The target is the toxin CcdB from Desulfuromonadia.

Target sequence: MAQFDVYENADPESRTVIPFLLDVQHDLHQKLATRTVIPLVPIFSTDMEIKKLCPRFKVMGQDVAMSTPEMAGYPVCDLGIKVMSLTEDRTEILGAIDFLLSGF

Starting antibody Fv, numbered sequentially along each chain: VH: QVQLQESGAEVMKPGASVKISCKATGYIDTKSAMEWVKQRPGHGLEWIGEINLSTGKAYYNEKFKGKATFTADTSSNTAYMQLSSLTSEDSAVYYCARRYGGPDYWGQGTTLTVSS VL: DIELTQSPATLSVTPGDSVSLSCRASQSIFGALHWYQQKSHESPRLLIKYATVLESGIPSRFSGSGSGTDFTLSINSVETEDFGMYFCQQRAGTQGTFGGGTKLEIK

Here is the predicted structure of the unmutated complex.
Amino acid sequence: MAQFDVYENADPESRTVIPFLLDVQHDLHQKLATRTVIPLVPIFSTDMEIKKLCPRFKVMGQDVAMSTPEMAGYPVCDLGIKVMSLTEDRTEILGAIDFLLSGF
Amino acid sequence: QVQLQESGAEVMKPGASVKISCKATGYIDTKSAMEWVKQRPGHGLEWIGEINLSTGKAYYNEKFKGKATFTADTSSNTAYMQLSSLTSEDSAVYYCARRYGGPDYWGQGTTLTVSS
Amino acid sequence: DIELTQSPATLSVTPGDSVSLSCRASQSIFGALHWYQQKSHESPRLLIKYATVLESGIPSRFSGSGSGTDFTLSINSVETEDFGMYFCQQRAGTQGTFGGGTKLEIK
């Protein structure tokens, strides 16, 4: 597991609403029992006016939005299967997190 | 490389119970679910349910609640499905399949014949 | 309960034809749809995962499209080895569901 890895949501109860989870935790902190994750959700629920806060990506051929305000700690043992990495999008991902936390 | 080996064919009387096993060999991923699928001629594929191999939590198709019971032995990487109160409608091929964002591996199938 | 409707039930073609198989969900499953091939006397084989992602080792003449409720499996230039049954499966929630299948047969 590494920063910007994308996991399938292993919880079948929420999978329809949250198909994927984005790991945003830096690799220096990989020994913790939790990962900081952000839900990747269907774009139907995203307001276009806040695209900097909730950037859009294509994951496994599907259009999703990063639901940055729903950032949460997640047990490593509950992570599903890794489906891809968004390492190439690190600037946009970190920019959204910075915007959430600092307003800039 | 994962391989799924199911238990052998069974011939059973109506009213009996049977337990079908599915053993995973090769590289073992403990965060997988095992799915069970029924296939009768002319009926296509029916999803029976799944069991999480690490937690033992099972989800069943409503049609098979009370008919099928899943268990797992994590030490041997073996999943089990018990079918109770067998009828001729239970005659089918039963597959196990291992989930990785969709089933990646299938067992060879276990043929169950229920006849008087 | 989510139902999957596959159409057509049977598709008769000549090798070299291109075909499309439909799978429709009774409610949105986003992209949690998988396609399987099953040949006579064999276990099913995964072709496409998450509606659009080709499984490793599957020929590129197979492709998938769709999201939400309407999904398509396409086979470009059908080969003789492609004849058999095709099933879609959804895994959007706590229930899995298979479609009724499409039989691809030689004309």

Every structure and outcome here came from computer prediction, and none has been tested by experiment.

Step 1 introduced H:G101Q in CDR-H3 (H: and L: mark the binder's heavy and light chains, and target residues have no prefix). It was a predicted improvement for binding. The glycine had only grazed I81, whereas the glutamine packed against V83 and made a backbone-to-backbone hydrogen bond with K82. Over in CDR-H2, H:T55 also came to rest on C77. A backbone bond needs no particular side chain, so the glutamine may have helped partly by settling the loop against the target. The edit was carried forward.

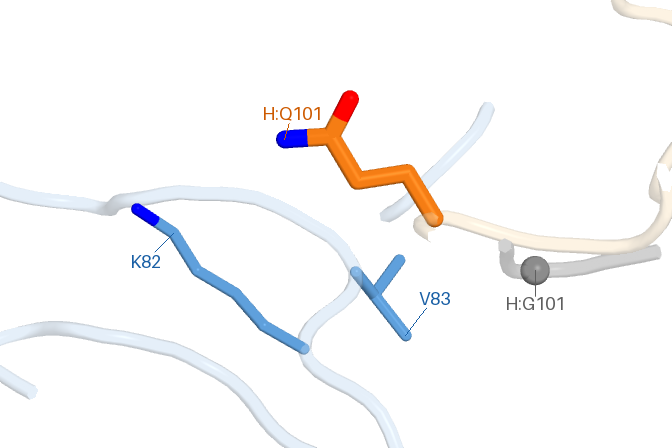
H:G101Q near K82 and V83, with the old binder laid onto the new pose, the old side chain in gray, the new one in orange and target residues in blue. Only one of the repeated predictions is pictured each time, with dashes for its possible hydrogen bonds; the description keeps to bonds found in a majority of the models.

Step 2 combined L:A32L in CDR-L1 with L:Q95P in CDR-L3, and with the pair in place, predicted affinity rose. The alanine had made no lasting contact, but the leucine reached R15, whose long side chain offers a nonpolar stretch to pack on. Position L:95 stayed clear of the target before and after, though proline could have stiffened its loop. Elsewhere, L:R91 no longer sat close to the like charge of R15, and H:Q101 traded its backbone bond with K82 for packing on that residue. Neither edit was tried alone, so the credit could not be divided. Both were kept.

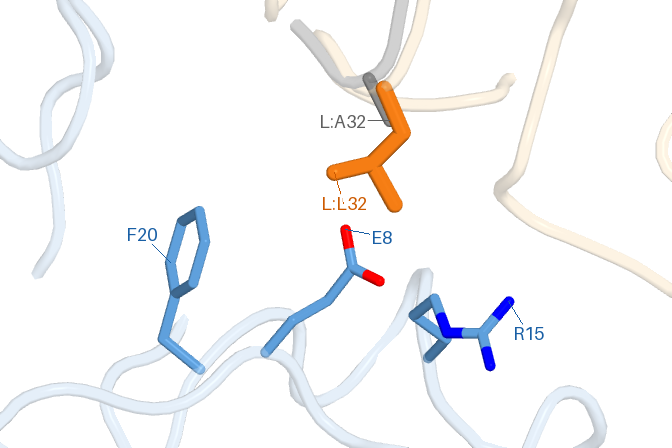
L:A32L with target residues E8, R15 and F20.

In step 3, H:K57H in CDR-H2 and L:G93V in CDR-L3 yielded a binder expected to grip about as firmly as the best design so far. The histidine gave up the lysine's salt bridge with D78 and found no replacement. The valine brushed P12 and T16, much as the glycine had brushed P12 and R15. Either the salt bridge was worth little, as is common for exposed ones, or the two edits offset each other. Neither was kept.

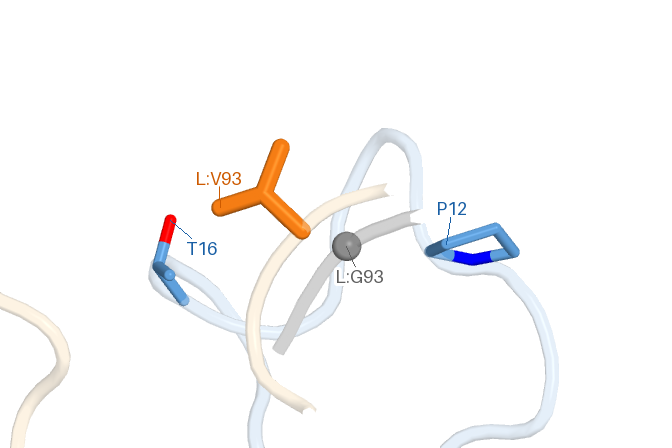
L:G93V beside target residues P12 and T16.

Step 4 paired H:K31F in CDR-H1 with L:A92D in CDR-L3, and together they greatly weakened the predicted interaction. H:K31 had donated a hydrogen bond to the backbone of V76, which a phenylalanine side chain cannot do. L:A92 had lain lightly against P12, R15 and T16, where a charged aspartate might have been hard to accommodate even with an arginine nearby. The variant could not be placed reliably on the target, so these remained guesses, and either edit could have been responsible. Both were dropped.

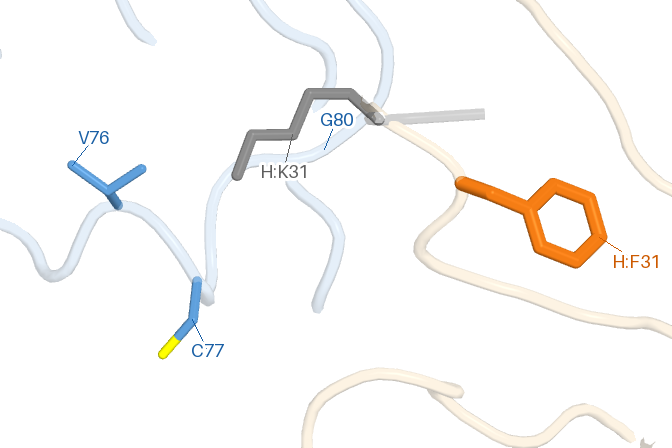
H:K31F with target residues V76, C77 and G80.

Step 5 tested L:Y50R in CDR-L2, and the predicted verdict was strongly detrimental. The tyrosine had been doing several jobs, packing on F20, M60 and V83, hydrogen bonding to E8 and using its backbone to bond with Q62. With arginine there, no trustworthy pose emerged. Arginine could in principle pair with E8, but a flexible, charged side chain was probably a poor substitute for a flat ring on this hydrophobic patch. The tyrosine stayed.

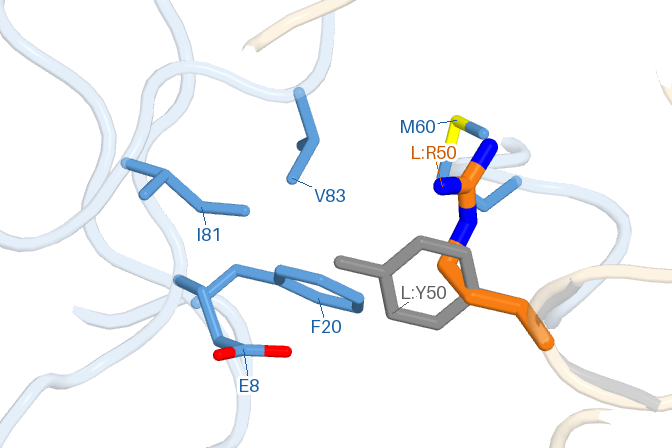
L:Y50R among E8, F20, M60, I81 and V83, with the variant laid onto the earlier design's pose.

In step 6, L:F30V in CDR-L1 appeared to leave modelled affinity lower. The phenylalanine had spanned P19, P42, Q62 and V64, and the valine held on to P42 alone. Valine is hydrophobic too, but it was evidently too short to bridge the two prolines and the strand carrying Q62 and V64. The edit was discarded.

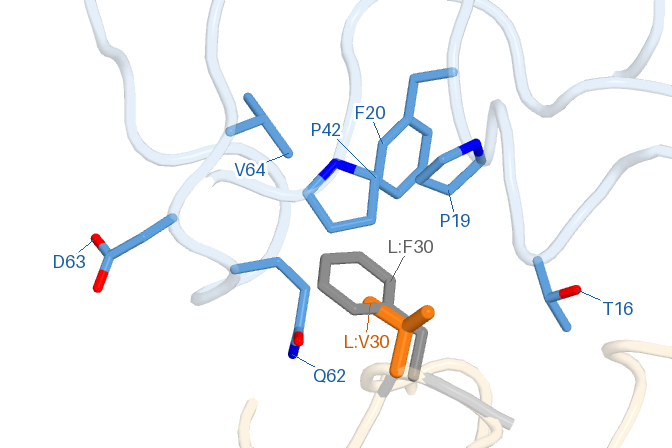
L:F30V with surrounding target residues, including P19, P42, Q62 and V64.

Introduced next door in step 7, L:G31F was a large setback for predicted binding. The glycine had made only glancing contact with Q62, and the variant had no dependable pose to inspect. Glycine takes up little room and permits backbone shapes that other residues resist, so a bulky ring may have crowded its neighbours or reshaped CDR-L1. The glycine was retained.

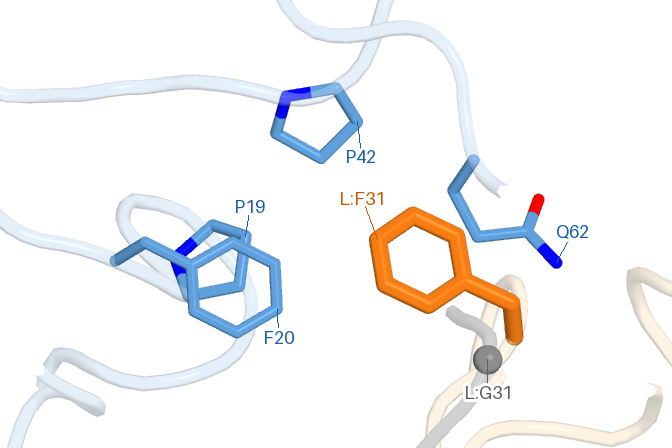
L:G31F near target residues P19, F20, P42 and Q62.

Step 8 was H:Q101G, a return to the starting residue in CDR-H3, and predicted affinity held roughly steady. The glutamine's packing on K82 gave way to faint contacts with I81, K82 and V83. This qualified the lesson of step 1: once the two light-chain edits were present, the glutamine seemed to add little. An edit's value can depend on the design around it. With nothing gained by reverting, H:Q101 remained.

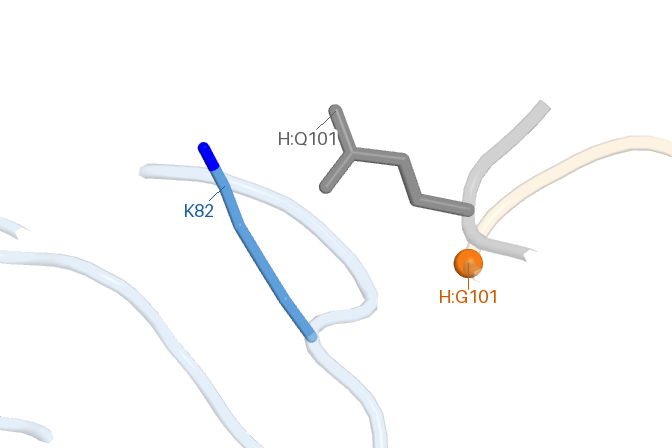
H:Q101G beside target residue K82.

Step 9, L:F30H, yielded a binder predicted to hold the target less firmly than the best design so far. Like valine, histidine packed only on P42 and lost P19, Q62 and V64. A new hydrogen bond from the backbone of L:G31 to Q62 did not make up the difference. Simply having a ring was not enough, probably because histidine's is smaller and more polar than this largely nonpolar surface favors. L:F30 stayed.

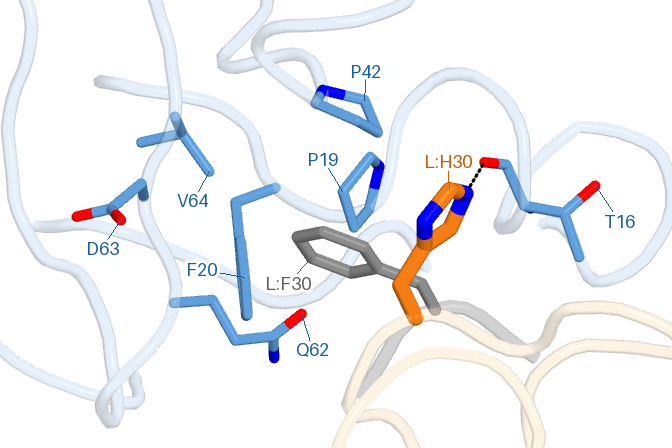
L:F30H with nearby target residues, including P19, P42, Q62 and V64.

The thing to know about step 10, L:S28I in CDR-L1, is that it weakened the modelled interaction. Serine and isoleucine each just skimmed T16, and nothing else was gained or lost, so the contacts did not explain the result. The edit was not kept.

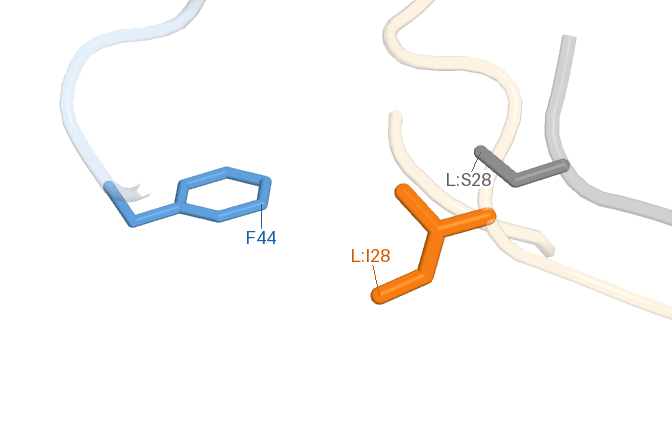
L:S28I with target residue F44.

Step 11 tried L:R91H in CDR-L3, and the computed verdict was beneficial. Both residues bonded to R15 through their backbone, so the visible changes lay elsewhere. H:K31 gained packing on Y7 and a backbone-to-backbone hydrogen bond with K82. On the other side of the ledger, H:Q101 stopped packing on K82, L:Y50 lost its hydrogen bond to E8, and H:E50 came close to the like charge of E8.

A smaller, mostly neutral side chain may have let the whole Fv sit a little differently. Removing a positive charge near R15 might also have helped, although the close approach of those two arginines had already gone in step 2. The edit joined the best design so far.

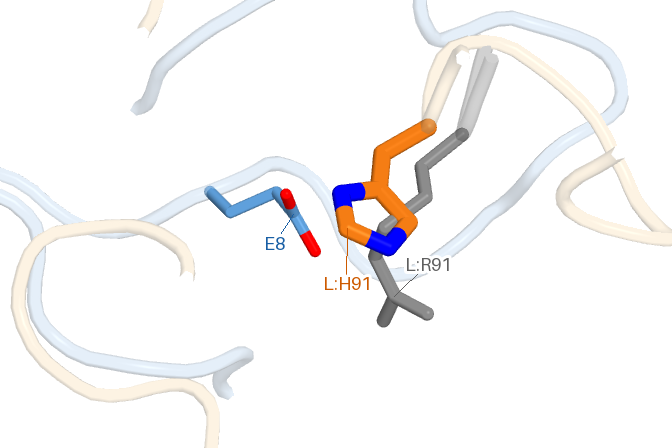
L:R91H with target residue E8.

With step 12, H:Y100I in CDR-H3, affinity seemed to end up lower in the prediction. The tyrosine had only lightly touched I81 and K82, and the isoleucine made no steady contact at all. The wider interface shifted as well. H:K31 lost its packing on Y7 and its backbone bond with K82, while H:E50 moved away from E8. H:Y59 packed on P12, L:Y50 regained its bond to E8 and L:S67 bonded to Q62, but these gains did not compensate. The tyrosine may have mattered more for positioning the heavy chain than for its own contacts, and it was retained.

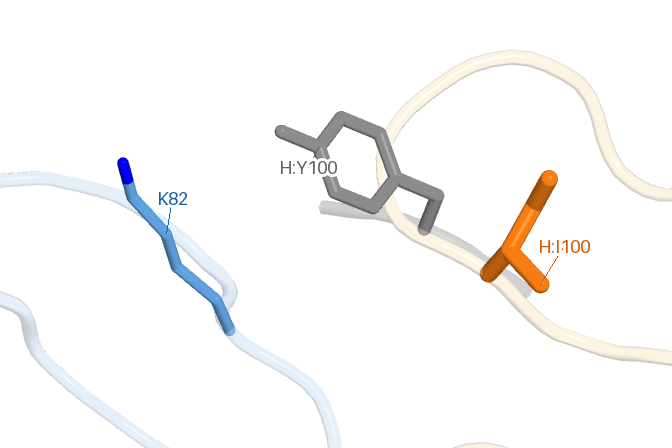
H:Y100I near target residue K82.

Introduced into CDR-H2 in step 13, H:N52D was a setback for predicted binding. The asparagine had grazed L79, G80 and I81, and the aspartate grazed only L79. The two are nearly the same shape, which pointed to charge or hydrogen bonding as the cause. Aspartate cannot donate a hydrogen bond from its side chain, and this uncharged stretch of loop offered no positive partner. The repulsive pairing of H:E50 and E8 disappeared without rescuing the variant, and the edit was dropped.

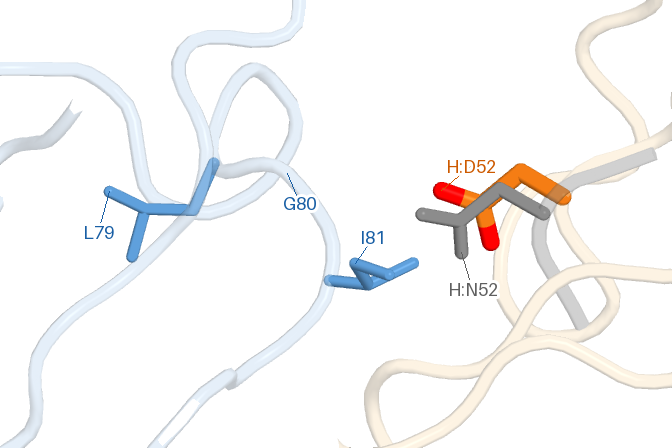
H:N52D beside target residues L79, G80 and I81.

With H:Y100F introduced in step 14, computed affinity fell. The edit removed only a hydroxyl group, yet the ring now brushed I81 alone and no longer K82. As with isoleucine, H:K31 lost its packing on Y7 and its backbone bond with K82, and H:E50 drew away from E8. H:Y59 packed on P12 and L:K49 on M60, while H:R99 came near the like charge of R15. Both replacements lacked the hydroxyl, which suggested that it helped hold this arrangement, though no bond from it to the target was seen. H:Y100 stayed.

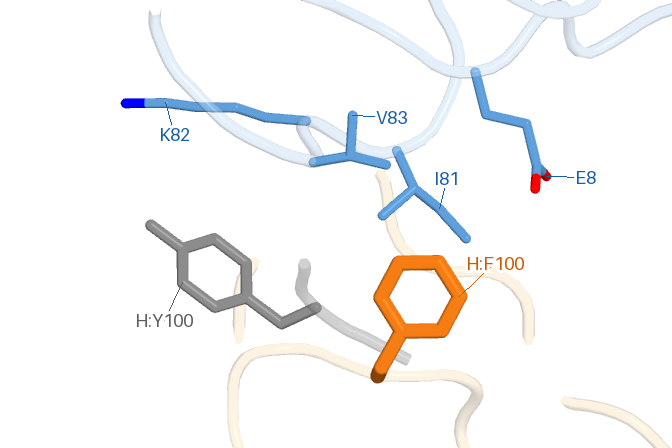
H:Y100F with target residues E8, I81, K82 and V83.

Step 15, H:R99H in CDR-H3, yielded a binder expected to grip far less firmly than the best design so far. The arginine had formed a salt bridge with E8 and packed on I81. Histidine kept the packing but offered E8 only a hydrogen bond. The H:K31 contacts with Y7 and K82 and the closeness of H:E50 to E8 went again, while H:Y59 settled on P12 and L:K49 on M60. Similar shifts had accompanied the milder losses at H:Y100, so the extra damage probably came from losing the charge pair. The arginine was retained.

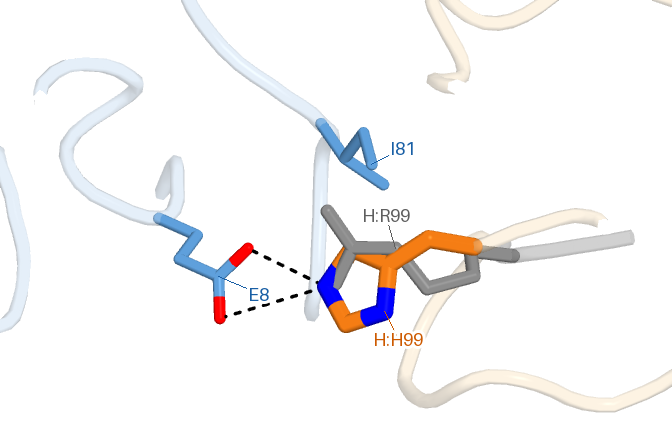
H:R99H with target residues E8 and I81.

Step 16 made the edit L:F30L, which weakened the predicted interaction. Leucine covered more than valine or histidine had, keeping P19 and P42 and adding T16, and the backbone of L:G31 bonded to Q62. It still failed to pack on Q62 and V64. All three replacements lost those two contacts, which suggested that the reach of the phenylalanine ring across to that strand was what counted. The edit was discarded.

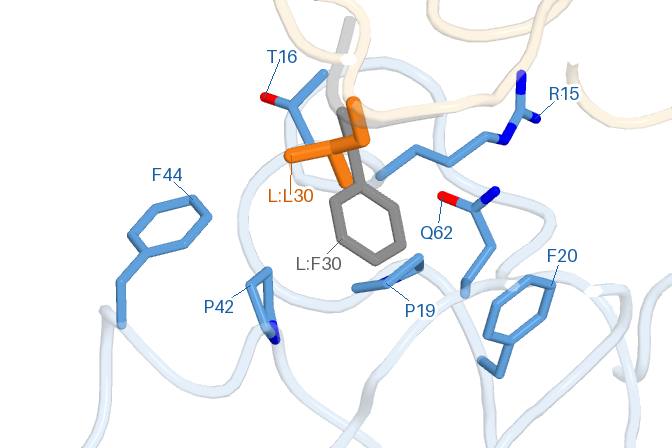
L:F30L among target residues including T16, P19, P42 and Q62.

Step 17 combined L:G31F in CDR-L1 with L:T94I in CDR-L3, and the predicted verdict was detrimental. The isoleucine packed on P12 just as the threonine had. Unlike in step 7, the phenylalanine could be placed, and it packed on F20 and Q62, where glycine had merely brushed Q62. But L:F30 lost its packing on Q62, and L:Y50 lost both its packing on F20 and its backbone bond to Q62. The new ring seemed to take surface that its neighbours were already using. That fitted the earlier result, although the share of L:T94I could not be separated out. Neither edit was kept.

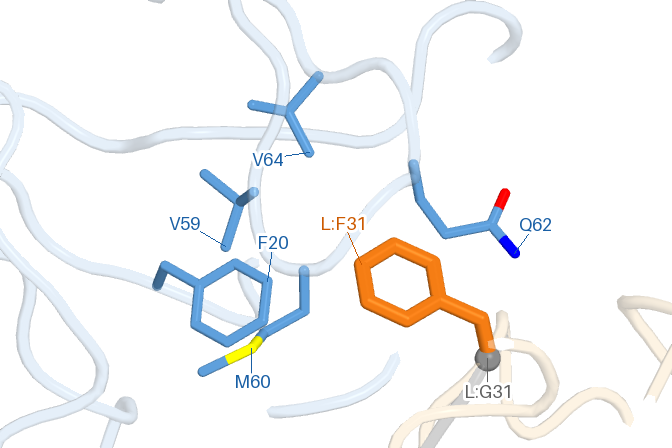
L:G31F with target residues F20, V59, M60, Q62 and V64.

The best design overall was the one from step 11, carrying H:G101Q, L:A32L, L:R91H and L:Q95P. It was predicted to bind far better than the starting antibody, though its modelled interface was only moderately certain.

Final sequence: VH: QVQLQESGAEVMKPGASVKISCKATGYIDTKSAMEWVKQRPGHGLEWIGEINLSTGKAYYNEKFKGKATFTADTSSNTAYMQLSSLTSEDSAVYYCARRYQGPDYWGQGTTLTVSS VL: DIELTQSPATLSVTPGDSVSLSCRASQSIFGLLHWYQQKSHESPRLLIKYATVLESGIPSRFSGSGSGTDFTLSINSVETEDFGMYFCQQHAGTPGTFGGGTKLEIK

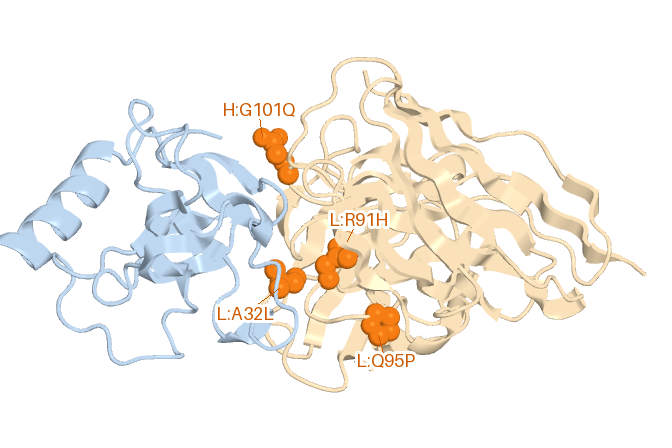
The whole final complex, with the target in pale blue, the binder in pale orange and the side chains that differ from the start as orange spheres.

Taken together, the predictions favored a binder with two aromatic side chains and a salt bridge at the heart of its interface. L:F30 needed to be large and nonpolar enough to span P19, P42, Q62 and V64. L:Y50 suited the hydrophobic patch at F20 and M60, with L:V53 alongside, and its bond to E8 appeared dispensable. H:R99 supplied the long, positive side chain that paired with E8 and lay against I81.

Around these, the predictions favored histidine over arginine at L:91, tyrosine at H:100 and neutral asparagine at H:52. They also supported leucine at L:32 against R15, tested only alongside proline at L:95. Lysine at H:31 packed on Y7 and K82, though it was never changed alone, and glutamine at H:101 helped early but later seemed optional. The things to avoid were a smaller side chain at L:30, a positive charge in place of the ring at L:50, loss of the charge at H:99, and bulk at L:28 or L:31. Light contact with the target was no sign that a position was free to change.